Fitting a nanobody to a PF0610-like zinc beta-ribbon protein

How does a binder grip a surface where greasy side chains lie among charged ones? Covering hydrocarbon is generally favorable, but burying a charge without a partner is costly. Our target, a PF0610-like rubredoxin-like zinc beta-ribbon domain-containing protein from the Asgard group, poses this problem with isoleucines and lysines spread across helices, strands and loops. Every structure and binding effect here is predicted from modelled interfaces, not measured.

Target: MSDLEEEKTWETRKERLINLLINKGAVIDLRTSLREMEYSNKKTLIHDIKSIAMTLKNKGITLTVYPPRCIACGFIFQQTIQSLKIPSKCPKCREQRIEWPSITIKKRKQK

Starting nanobody: QVQLAETGGGLVQPGGARTLSCAASESSLIIVLSGWYRQAPGKPRELVAEILGYGRATYGDSLKGRFTISRDNAANTVNLQMNNLAPEDTALYYCNADVFFPSGVKSYWGQGTQVTVSS

The predicted pose of the binder on its target:
Amino acid sequence: MSDLEEEKTWETRKERLINLLINKGAVIDLRTSLREMEYSNKKTLIHDIKSIAMTLKNKGITLTVYPPRCIACGFIFQQTIQSLKIPSKCPKCREQRIEWPSITIKKRKQK
Amino acid sequence: QVQLAETGGGLVQPGGARTLSCAASESSLIIVLSGWYRQAPGKPRELVAEILGYGRATYGDSLKGRFTISRDNAANTVNLQMNNLAPEDTALYYCNADVFFPSGVKSYWGQGTQVTVSS
């Protein structure tokens, strides 16, 4: 692999996530991100998101979580960025059809 | 290694307009927040305007409506349109950018460009 290809490969997934949040104002769907950014597992994806959230918070930029919900019964898994997780089963109806959480940038307070 | 270059300063008559532009020396930067600050002699530096990468802007008090910040991602520049300028707008105007690196966010400042509103 050439040095240029290694640097492109070495561009971190965290950089791709923050670019979507900051430069595109995107709502980041965690299911899509896991697949398209080739994360090996959910824990690593969640770790990167929390790392980004901490870095941005130091600059007064916070993230909002659109919580997971059960597609079968509508149960909403109340979450903050700090408690972010991807549940596999609904605690109310026990179905395994869970809409994964999404994240986006929260409106910034006036300085 | 990141350098910010301001252009567009100079002398302007009261009621006039000016556009300041700020260009970053590197084209591949992830700029989280960029903006303009100003400092008049003997006064602290104050926020004029700042903008997130996707275009959400915040302005200093009493500057809304007269000043507009915009970002040109293709040109990698941050522009400040200043209208209806008054002598109290005379100051050294600084470009600022907060750049994301895997190691953290780093803040960079330009050298400043002088805007002088004559009476």
């Amino acid at each position: 692999m050439s040095d240029l290809e290694e640097e492109k490969t070495w561009e971190t997934r965290k950089e791709r996530l923050i670019n979507l949040l900051i430069n595109k104002g995107a709502v980041i769907d965690l299911r899509t991100s896991l697949r398209e950014m080739e994360y090996s597992n959910k824990k690593t994806l969640i770790h990167d998101i929390k790392s980004i959230a901490m870095t941005l918070k130091n600059k007064g930029i916070t993230l909002t979580v659109y919580p997971p919900r059960c597609i079968a019964c509508g149960f909403i898994f109340q979450q903050t960025i700090q408690s972010l997780k991807i549940p596999s089963k609904c605690p109310k109806c026990r179905e395994q059809r869970i809409e994964w959480p999404s994240i986006t940038i929260k409106k910034r307070k006036q300085k | 290694q990141v350098q910010l270059a301001e252009t567009g300063g100079g002398l302007v008559q009261p009621g006039g307009a000016r556009t300041l532009s700020c260009a970053a020396s590197e084209s591949s930067l992830i700029i989280v927040l960029s903006g303009w600050y100003r400092q008049a002699p003997g006064k602290p530096r104050e926020l004029v305007a700042e903008i997130l990468g996707y275009g959400r802007a915040t302005y200093g008090d009493s500057l809304k409506g007269r000043f507009t910040i915009s970002r040109d991602n293709a040109a990698n520049t941050v522009n400040l349109q200043m209208n209806n300028l008054a002598p109290e707008d005379t100051a050294l105007y600084y470009c600022n950018a907060d750049v994301f690196f895997p190691s953290g966010v780093k803040s960079y400042w330009g050298q400043g460009t002088q805007v002088t509103v004559s009476s």

Numbering runs sequentially along each chain, without an antibody scheme. Mutated residues are the binder's, and the partners they touch are the target's. Each design is built on and compared with the incumbent, the best so far.

Problem: In CDR2, Gly53 grazes Ile22 and Asn23, while Tyr54 bonds backbone to backbone with Ile22 and lies against Lys24, Gly25 and Ile105. Thr58 has no steady partner, and Phe100 in CDR3 covers Glu15, Ile18 and Thr55. Should Gly53Thr/Tyr54Leu/Thr58Ser/Phe100Tyr go into affinity maturation?

Solution: No; it seems to undermine predicted binding severely. No reliable pose emerges. Altering both aromatic side chains may be responsible, though the mutations cannot be separated.

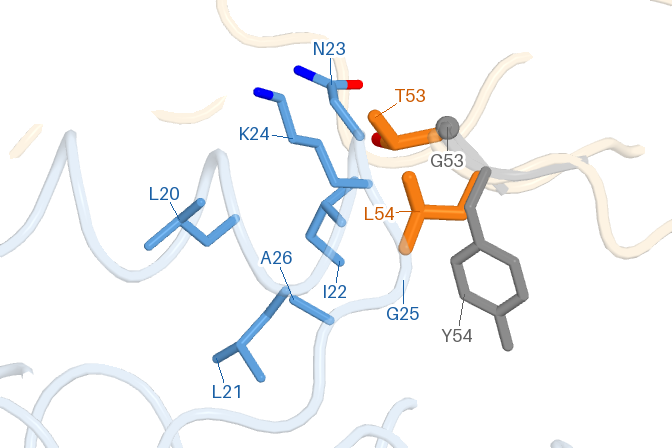
Tyr54Leu and Gly53Thr on the earlier pose near target Ile22 to Gly25, with old side chains gray, new ones orange and target residues blue. Each close-up shows one of several predicted models, with close polar atoms joined by dashes; the text counts only contacts that most of the models share.

Problem: Arg56 in CDR2 bonds to the Lys106 backbone and rests on Lys107; Val105 in CDR3 meets Thr55 and Lys59. Should we prioritize Arg56Gly/Val105Tyr?

Solution: No, predicted binding falls, and the placement is uncertain. Glycine offers no side chain to the target's strand, and tyrosine may crowd its helix.

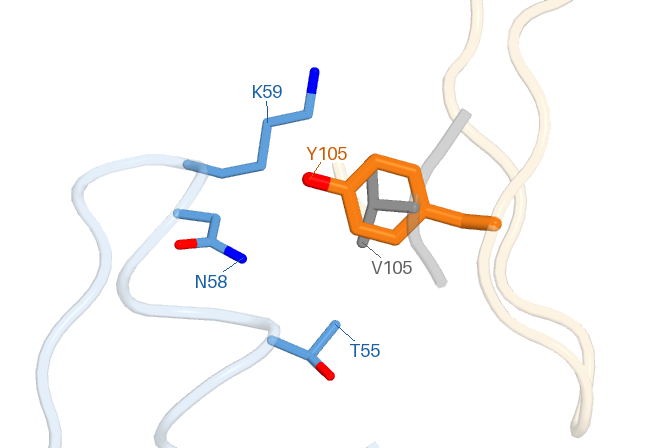
Val105Tyr beside target Thr55, Asn58 and Lys59.

Problem: Glu50 in CDR2 forms a salt bridge with Arg108, which Leu33 in CDR1 brushes. Thr58 is free, and Ser107 in CDR3 skims Lys59. Does Leu33Asp/Glu50Trp/Thr58Arg/Ser107Tyr impair binding?

Solution: Yes, predicted binding is badly impaired, with no settled pose. Tryptophan cannot supply the charge pairing, which is one possible cause.

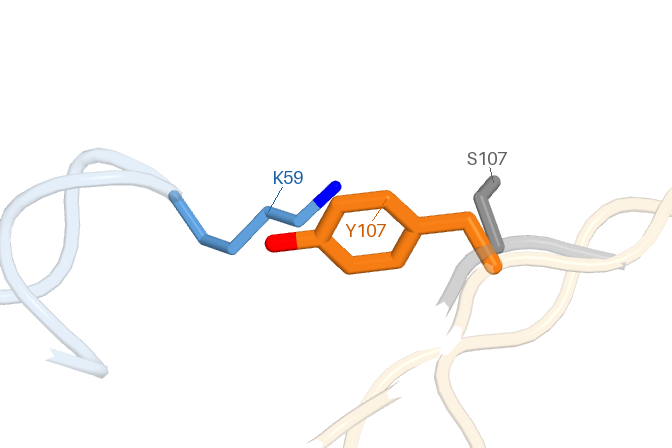
Ser107Tyr on the earlier pose, near target Lys59.

Problem: Ile30 in CDR1 sits against Glu15 and Ile18. Thr58 lacks a partner, and its neighbor Tyr59 just reaches Gln110. Is Ile30His/Thr58Glu/Tyr59Gln a better binder than the incumbent?

Solution: No, it is predicted to be far poorer and finds no dependable position. A polar ring may suit the target's Ile18 less than hydrocarbon does.

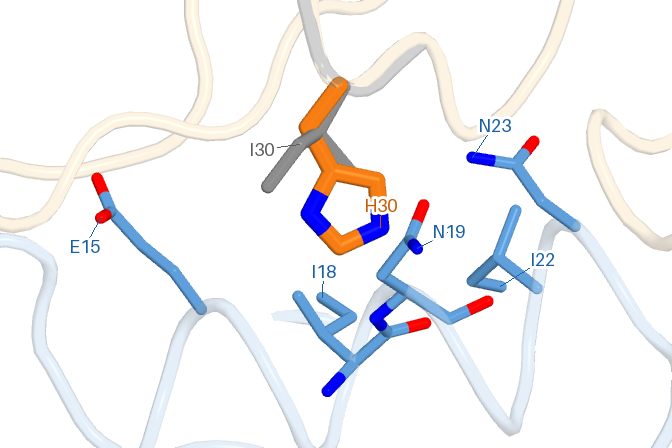
Ile30His on the earlier pose, near target Glu15, Ile18 and Ile22.

Problem: Asp98 in CDR3 lies against Lys59 and pairs with its charge. Leu33 brushes Arg108, and Val105 touches Thr55 and Lys59. Which way does Leu33Gln/Asp98Glu/Val105Tyr move binding?

Solution: Sharply downward, by prediction, leaving no trustworthy pose. Keeping a negative charge at 98 evidently cannot rescue this combination.

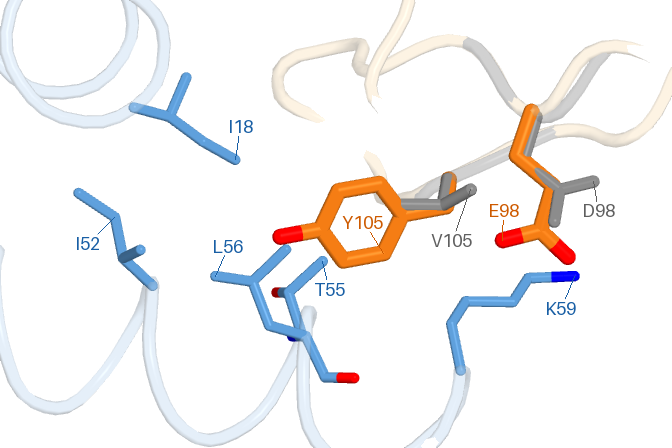
Val105Tyr and Asp98Glu on the earlier pose, near target Thr55, Leu56 and Lys59.

Problem: Tyr54 holds the region around Ile22, Phe100 covers Ile18 and Thr55, and Gly104 in CDR3 has no regular contact. Does Tyr54Glu/Phe100Pro/Gly104Leu damage the interface?

Solution: Yes, predicted binding suffers greatly, and docking is unresolved. Losing both rings probably removes much of the packing surface.

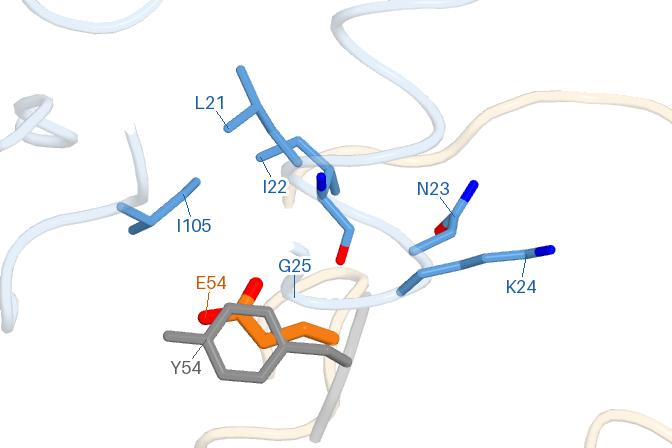
Tyr54Glu on the earlier pose, near target Ile22, Gly25 and Ile105.

Problem: Val32 in CDR1 nestles against Ile22 and Leu56, Leu33 skims Arg108, Thr58 is free, and Phe100 lies on Ile18. Should Val32Trp/Leu33Pro/Thr58Trp/Phe100Gln advance to maturation?

Solution: No; expected binding is much weaker, without a credible pose. Tryptophan may overfill valine's space, and glutamine is a polar substitute for phenylalanine.

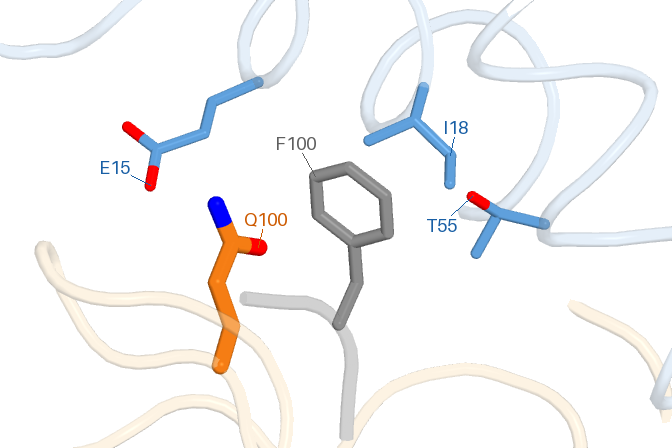
Phe100Gln on the earlier pose, near target Glu15, Ile18 and Thr55.

Problem: Leu33 grazes Arg108, Arg56 engages Lys106 and Lys107, and Asp98 pairs with Lys59. Does Leu33Trp/Arg56Gln/Asp98Leu deserve priority?

Solution: Yes, predicted binding rises greatly, making this the incumbent. The pose shifts: Trp33 brushes Ile61, Gln56 keeps Lys107 but loses the backbone bond, and Leu98 rests on Lys59. Binder Val32 gains Ile18, while Tyr54 leaves Gly25 and Ile105. Plausibly leucine suits lysine's hydrocarbon stem, and removing arginine eases repulsion from a basic strand, but neither effect is isolated.

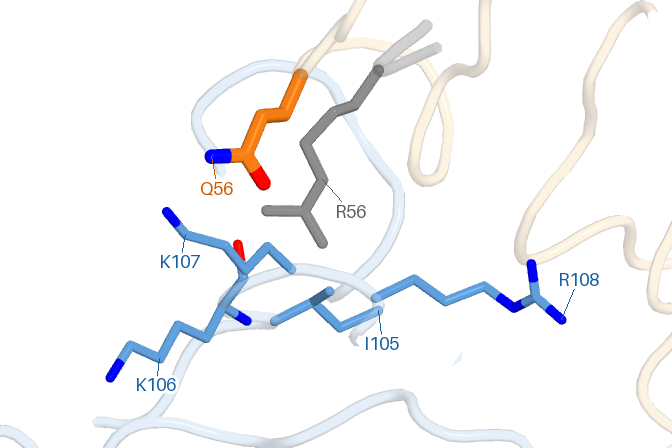
Arg56Gln beside target Ile105, Lys106, Lys107 and Arg108.

Problem: Binder Gly55 in CDR2 skims Lys24, and Ser107 now has no steady partner. Does Gly55Thr/Ser107Asp impair binding?

Solution: No, it improves predicted binding and becomes the incumbent. The new threonine meets Gly25, and Asp107 just reaches Lys59. Binder Gln56 bonds to the Ile105 backbone, Tyr54 gains Asn23 and Pro102 gains Glu11, although Val32 loses Ile22. A better seated CDR2 may explain the gain.

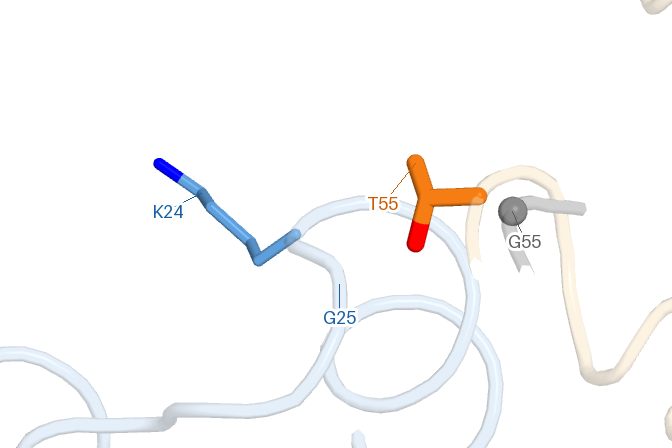
Gly55Thr beside target Lys24 and Gly25.

Problem: Binder Thr55 touches Gly25, Leu98 rests on Lys59, Pro102 in CDR3 meets Glu11 and Glu15, and Val105 contacts target Thr55 and Lys59. Does Thr55Lys/Leu98Ile/Pro102Val/Val105Pro outperform the incumbent?

Solution: No, it is a far poorer binder in the model, with no secure placement. Removing one proline and adding another may reshape CDR3.

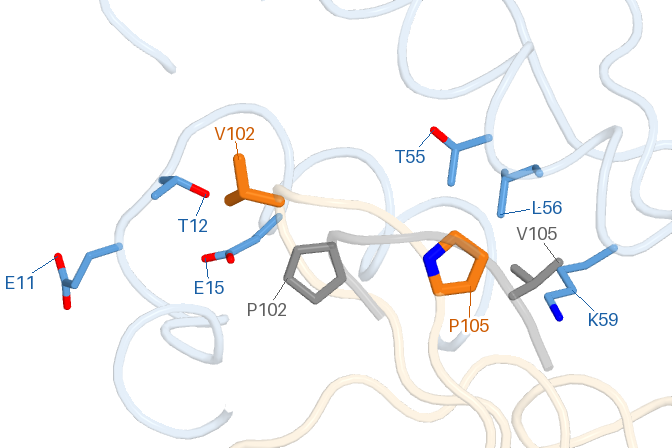
Pro102Val and Val105Pro near target Glu11, Glu15, Thr55 and Lys59.

Problem: Ile30 spans Glu15, Ile18 and Asn19, Gly53 grazes Ile22, binder Thr55 meets Gly25, and Leu98 covers Lys59. In which direction does Ile30Val/Gly53Ser/Thr55Ser/Leu98Ile take binding?

Solution: Steeply downward in the prediction, and no clear pose survives. Even conservative mutations may matter if they trim packing or replace a glycine the loop needs.

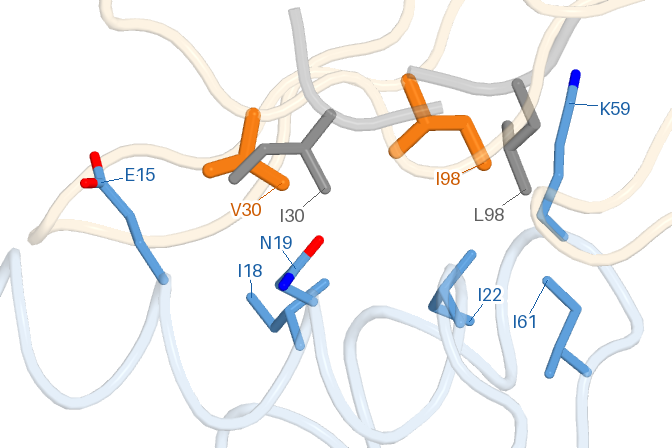
Ile30Val and Leu98Ile near target Glu15, Ile18, Asn19 and Lys59.

Problem: Leu52 in CDR2 lies across Ile61 and Ile105 through Lys107. Tyr54 holds Ile22 and Asn23, and Phe100 covers Glu15 and Ile18. Does Leu52Ile/Tyr54Gly/Phe100Leu harm the interface?

Solution: Yes, modelled binding suffers heavily, and the arrangement is uncertain. Both rings are gone again, and isoleucine may not reproduce leucine's fit.

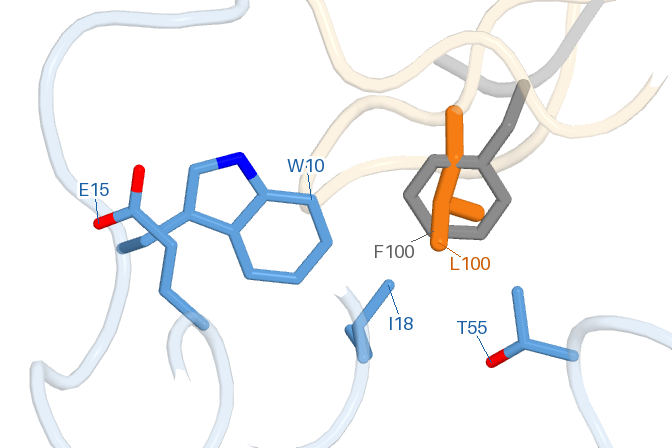
Phe100Leu near target Trp10, Glu15, Ile18 and Thr55.

Problem: Trp33 now leans on Lys107, and Gly104 skims target Thr55. Leu29 in CDR1 and Phe101 in CDR3 lack steady partners. Should Leu29Ile/Trp33Leu/Phe101Tyr/Gly104Ser enter maturation?

Solution: Yes; it seems to boost predicted binding and takes over as incumbent. Leu33 reaches both Ile61 and Lys107, while the other mutations add no contacts. Binder Pro102 gains a backbone hydrogen bond to Lys14, and Phe100 leaves Glu15. Leucine may fit this pose better, suggesting that tryptophan was not essential to the earlier gain.

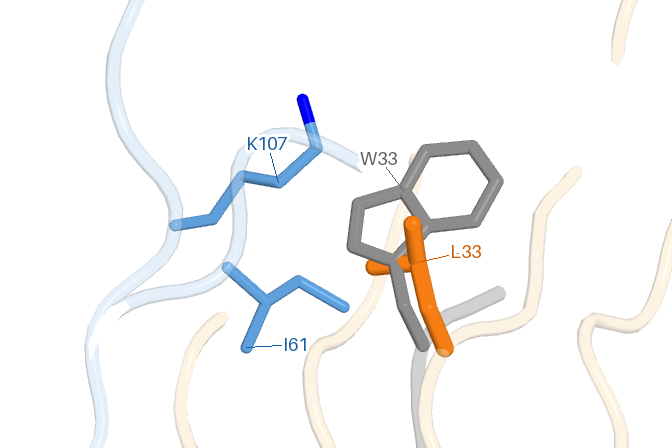
Trp33Leu beside target Ile61 and Lys107.

Problem: Ile31 in CDR1 grazes Ile22, Leu98 rests on Lys59, and Asp107 now forms a salt bridge with that lysine. Should we prioritize Ile31Met/Leu98Ile/Asp107Ser?

Solution: No particular reason; predicted binding is about unchanged, so the incumbent stays. Met31 and Ile98 keep similar contacts, Ser107 only skims Lys59, and binder Val32 gains Ile61. The salt bridge appears dispensable here, and Leu98Ile alone probably does not explain the earlier losses.

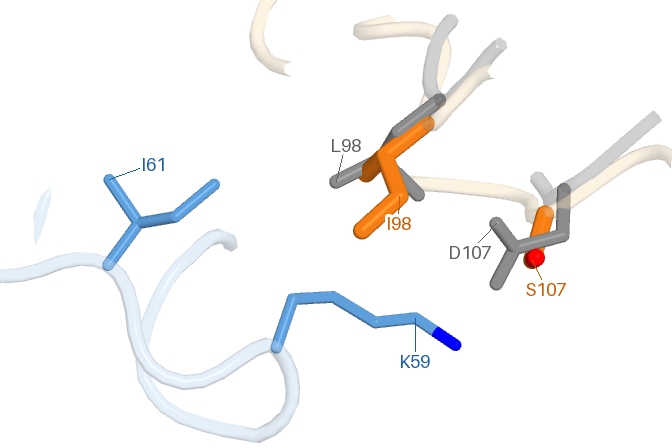
Leu98Ile and Asp107Ser near target Lys59 and Ile61.

Problem: Leu33 contacts Ile61 and Lys107, Gly53 brushes Ile22, and Thr58 remains free. Does Leu33Ser/Gly53Lys/Thr58Ala impair binding?

Solution: Yes, severely in the prediction, with no convincing pose. Serine offers little greasy surface, and position 53 may have no room for a side chain.

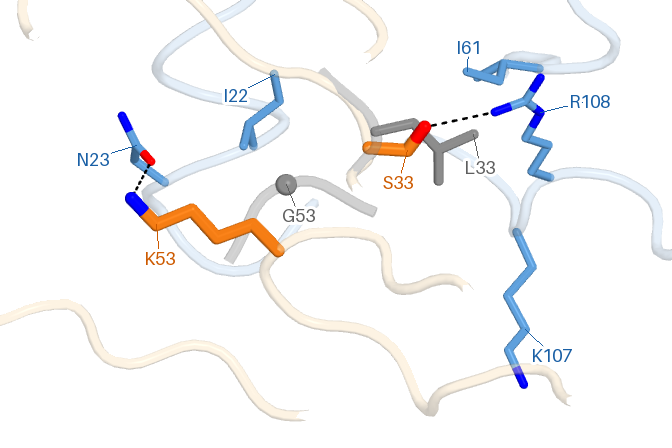
Leu33Ser and Gly53Lys near target Ile22, Asn23, Ile61 and Lys107.

Problem: Leu52 spans Ile61 and the strand from Ile105 to Lys107, while Thr58 has no lasting contact. Is Leu52Gln/Thr58Ala better than the incumbent?

Solution: No, it is predicted to be much poorer. Gln52 bonds to the backbones of Lys106 and Arg108, and Ala58 meets Gln110. However, binder Leu33 trades Ile61 and Lys107 for Arg108, and Glu50 loses its salt bridge, by now with Lys107. The hydrogen bonds apparently cannot repay these losses.

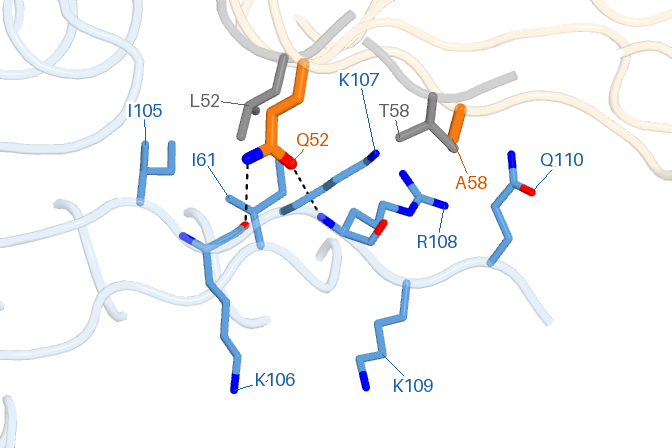
Leu52Gln and Thr58Ala near target Ile61 and Ile105 through Gln110.

Problem: Glu50 pairs with Lys107, and Val105 sits against target Thr55 and Lys59. Which way does Glu50Gln/Val105Leu move binding?

Solution: Far downward, by prediction. The pose shifts, with Gln50 bonding to the Lys59 backbone and Leu105 reaching Ile18, Ile52 and Thr55. Binder Ile30 loses Ile18 and Asn19, and Leu33 loses Lys107. Either the missing charge or the added bulk could displace the nanobody.

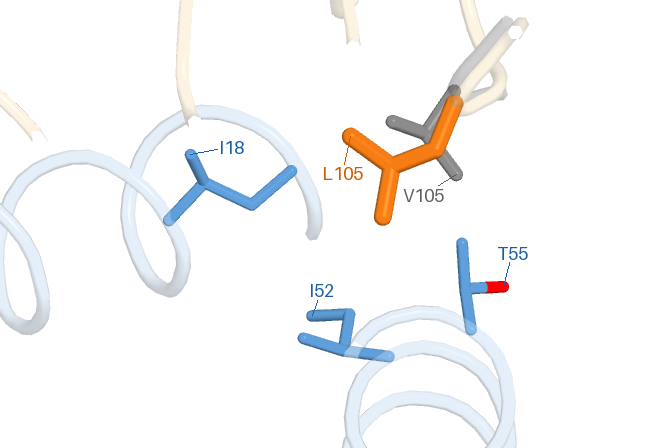
Val105Leu near target Ile18, Ile52 and Thr55, with the old binder laid onto the new pose.

The best design carries Leu29Ile/Gly55Thr/Arg56Gln/Asp98Leu/Phe101Tyr/Gly104Ser/Ser107Asp, with position 33 back at leucine. Its interface is modelled confidently, and its predicted binding is far better than the starting nanobody's.

Final nanobody: QVQLAETGGGLVQPGGARTLSCAASESSIIIVLSGWYRQAPGKPRELVAEILGYTQATYGDSLKGRFTISRDNAANTVNLQMNNLAPEDTALYYCNALVFYPSSVKDYWGQGTQVTVSS

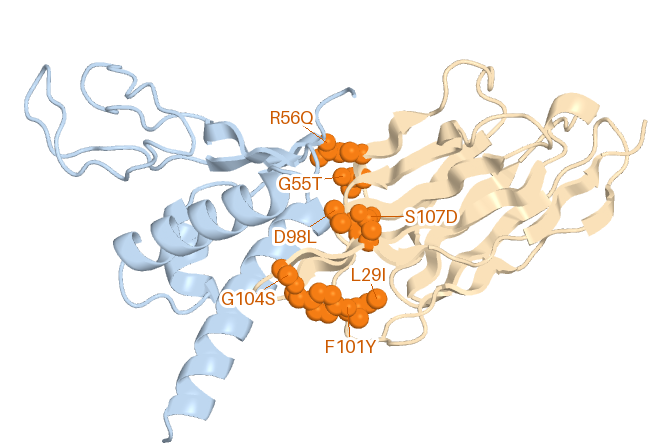
The final complex, with the target pale blue, the binder pale orange and side chains that differ from the start as orange spheres.

What does this target want? The predictions favor hydrophobic cover for its helices: binder Ile30, Val32 and Phe100 around Ile18, compact Val105 against Thr55 and Lys59, and leucine or isoleucine at 98 along that lysine. Binder Tyr54 supplies a ring and a backbone bond at Ile22, and Pro102 a backbone bond at Lys14. At the strands, they favor Leu33 and Leu52 over Ile61 and Lys107, acidic Glu50 paired with Lys107, and neutral Gln56 bonded to the Ile105 backbone. Binder Asp107 seems optional.

They disfavor polar residues at binder positions 33 and 52, replacing Gly53 or Glu50, enlarging Val105, and altering Tyr54 or Phe100. Because the mutations always come in groups, each preference remains an inference.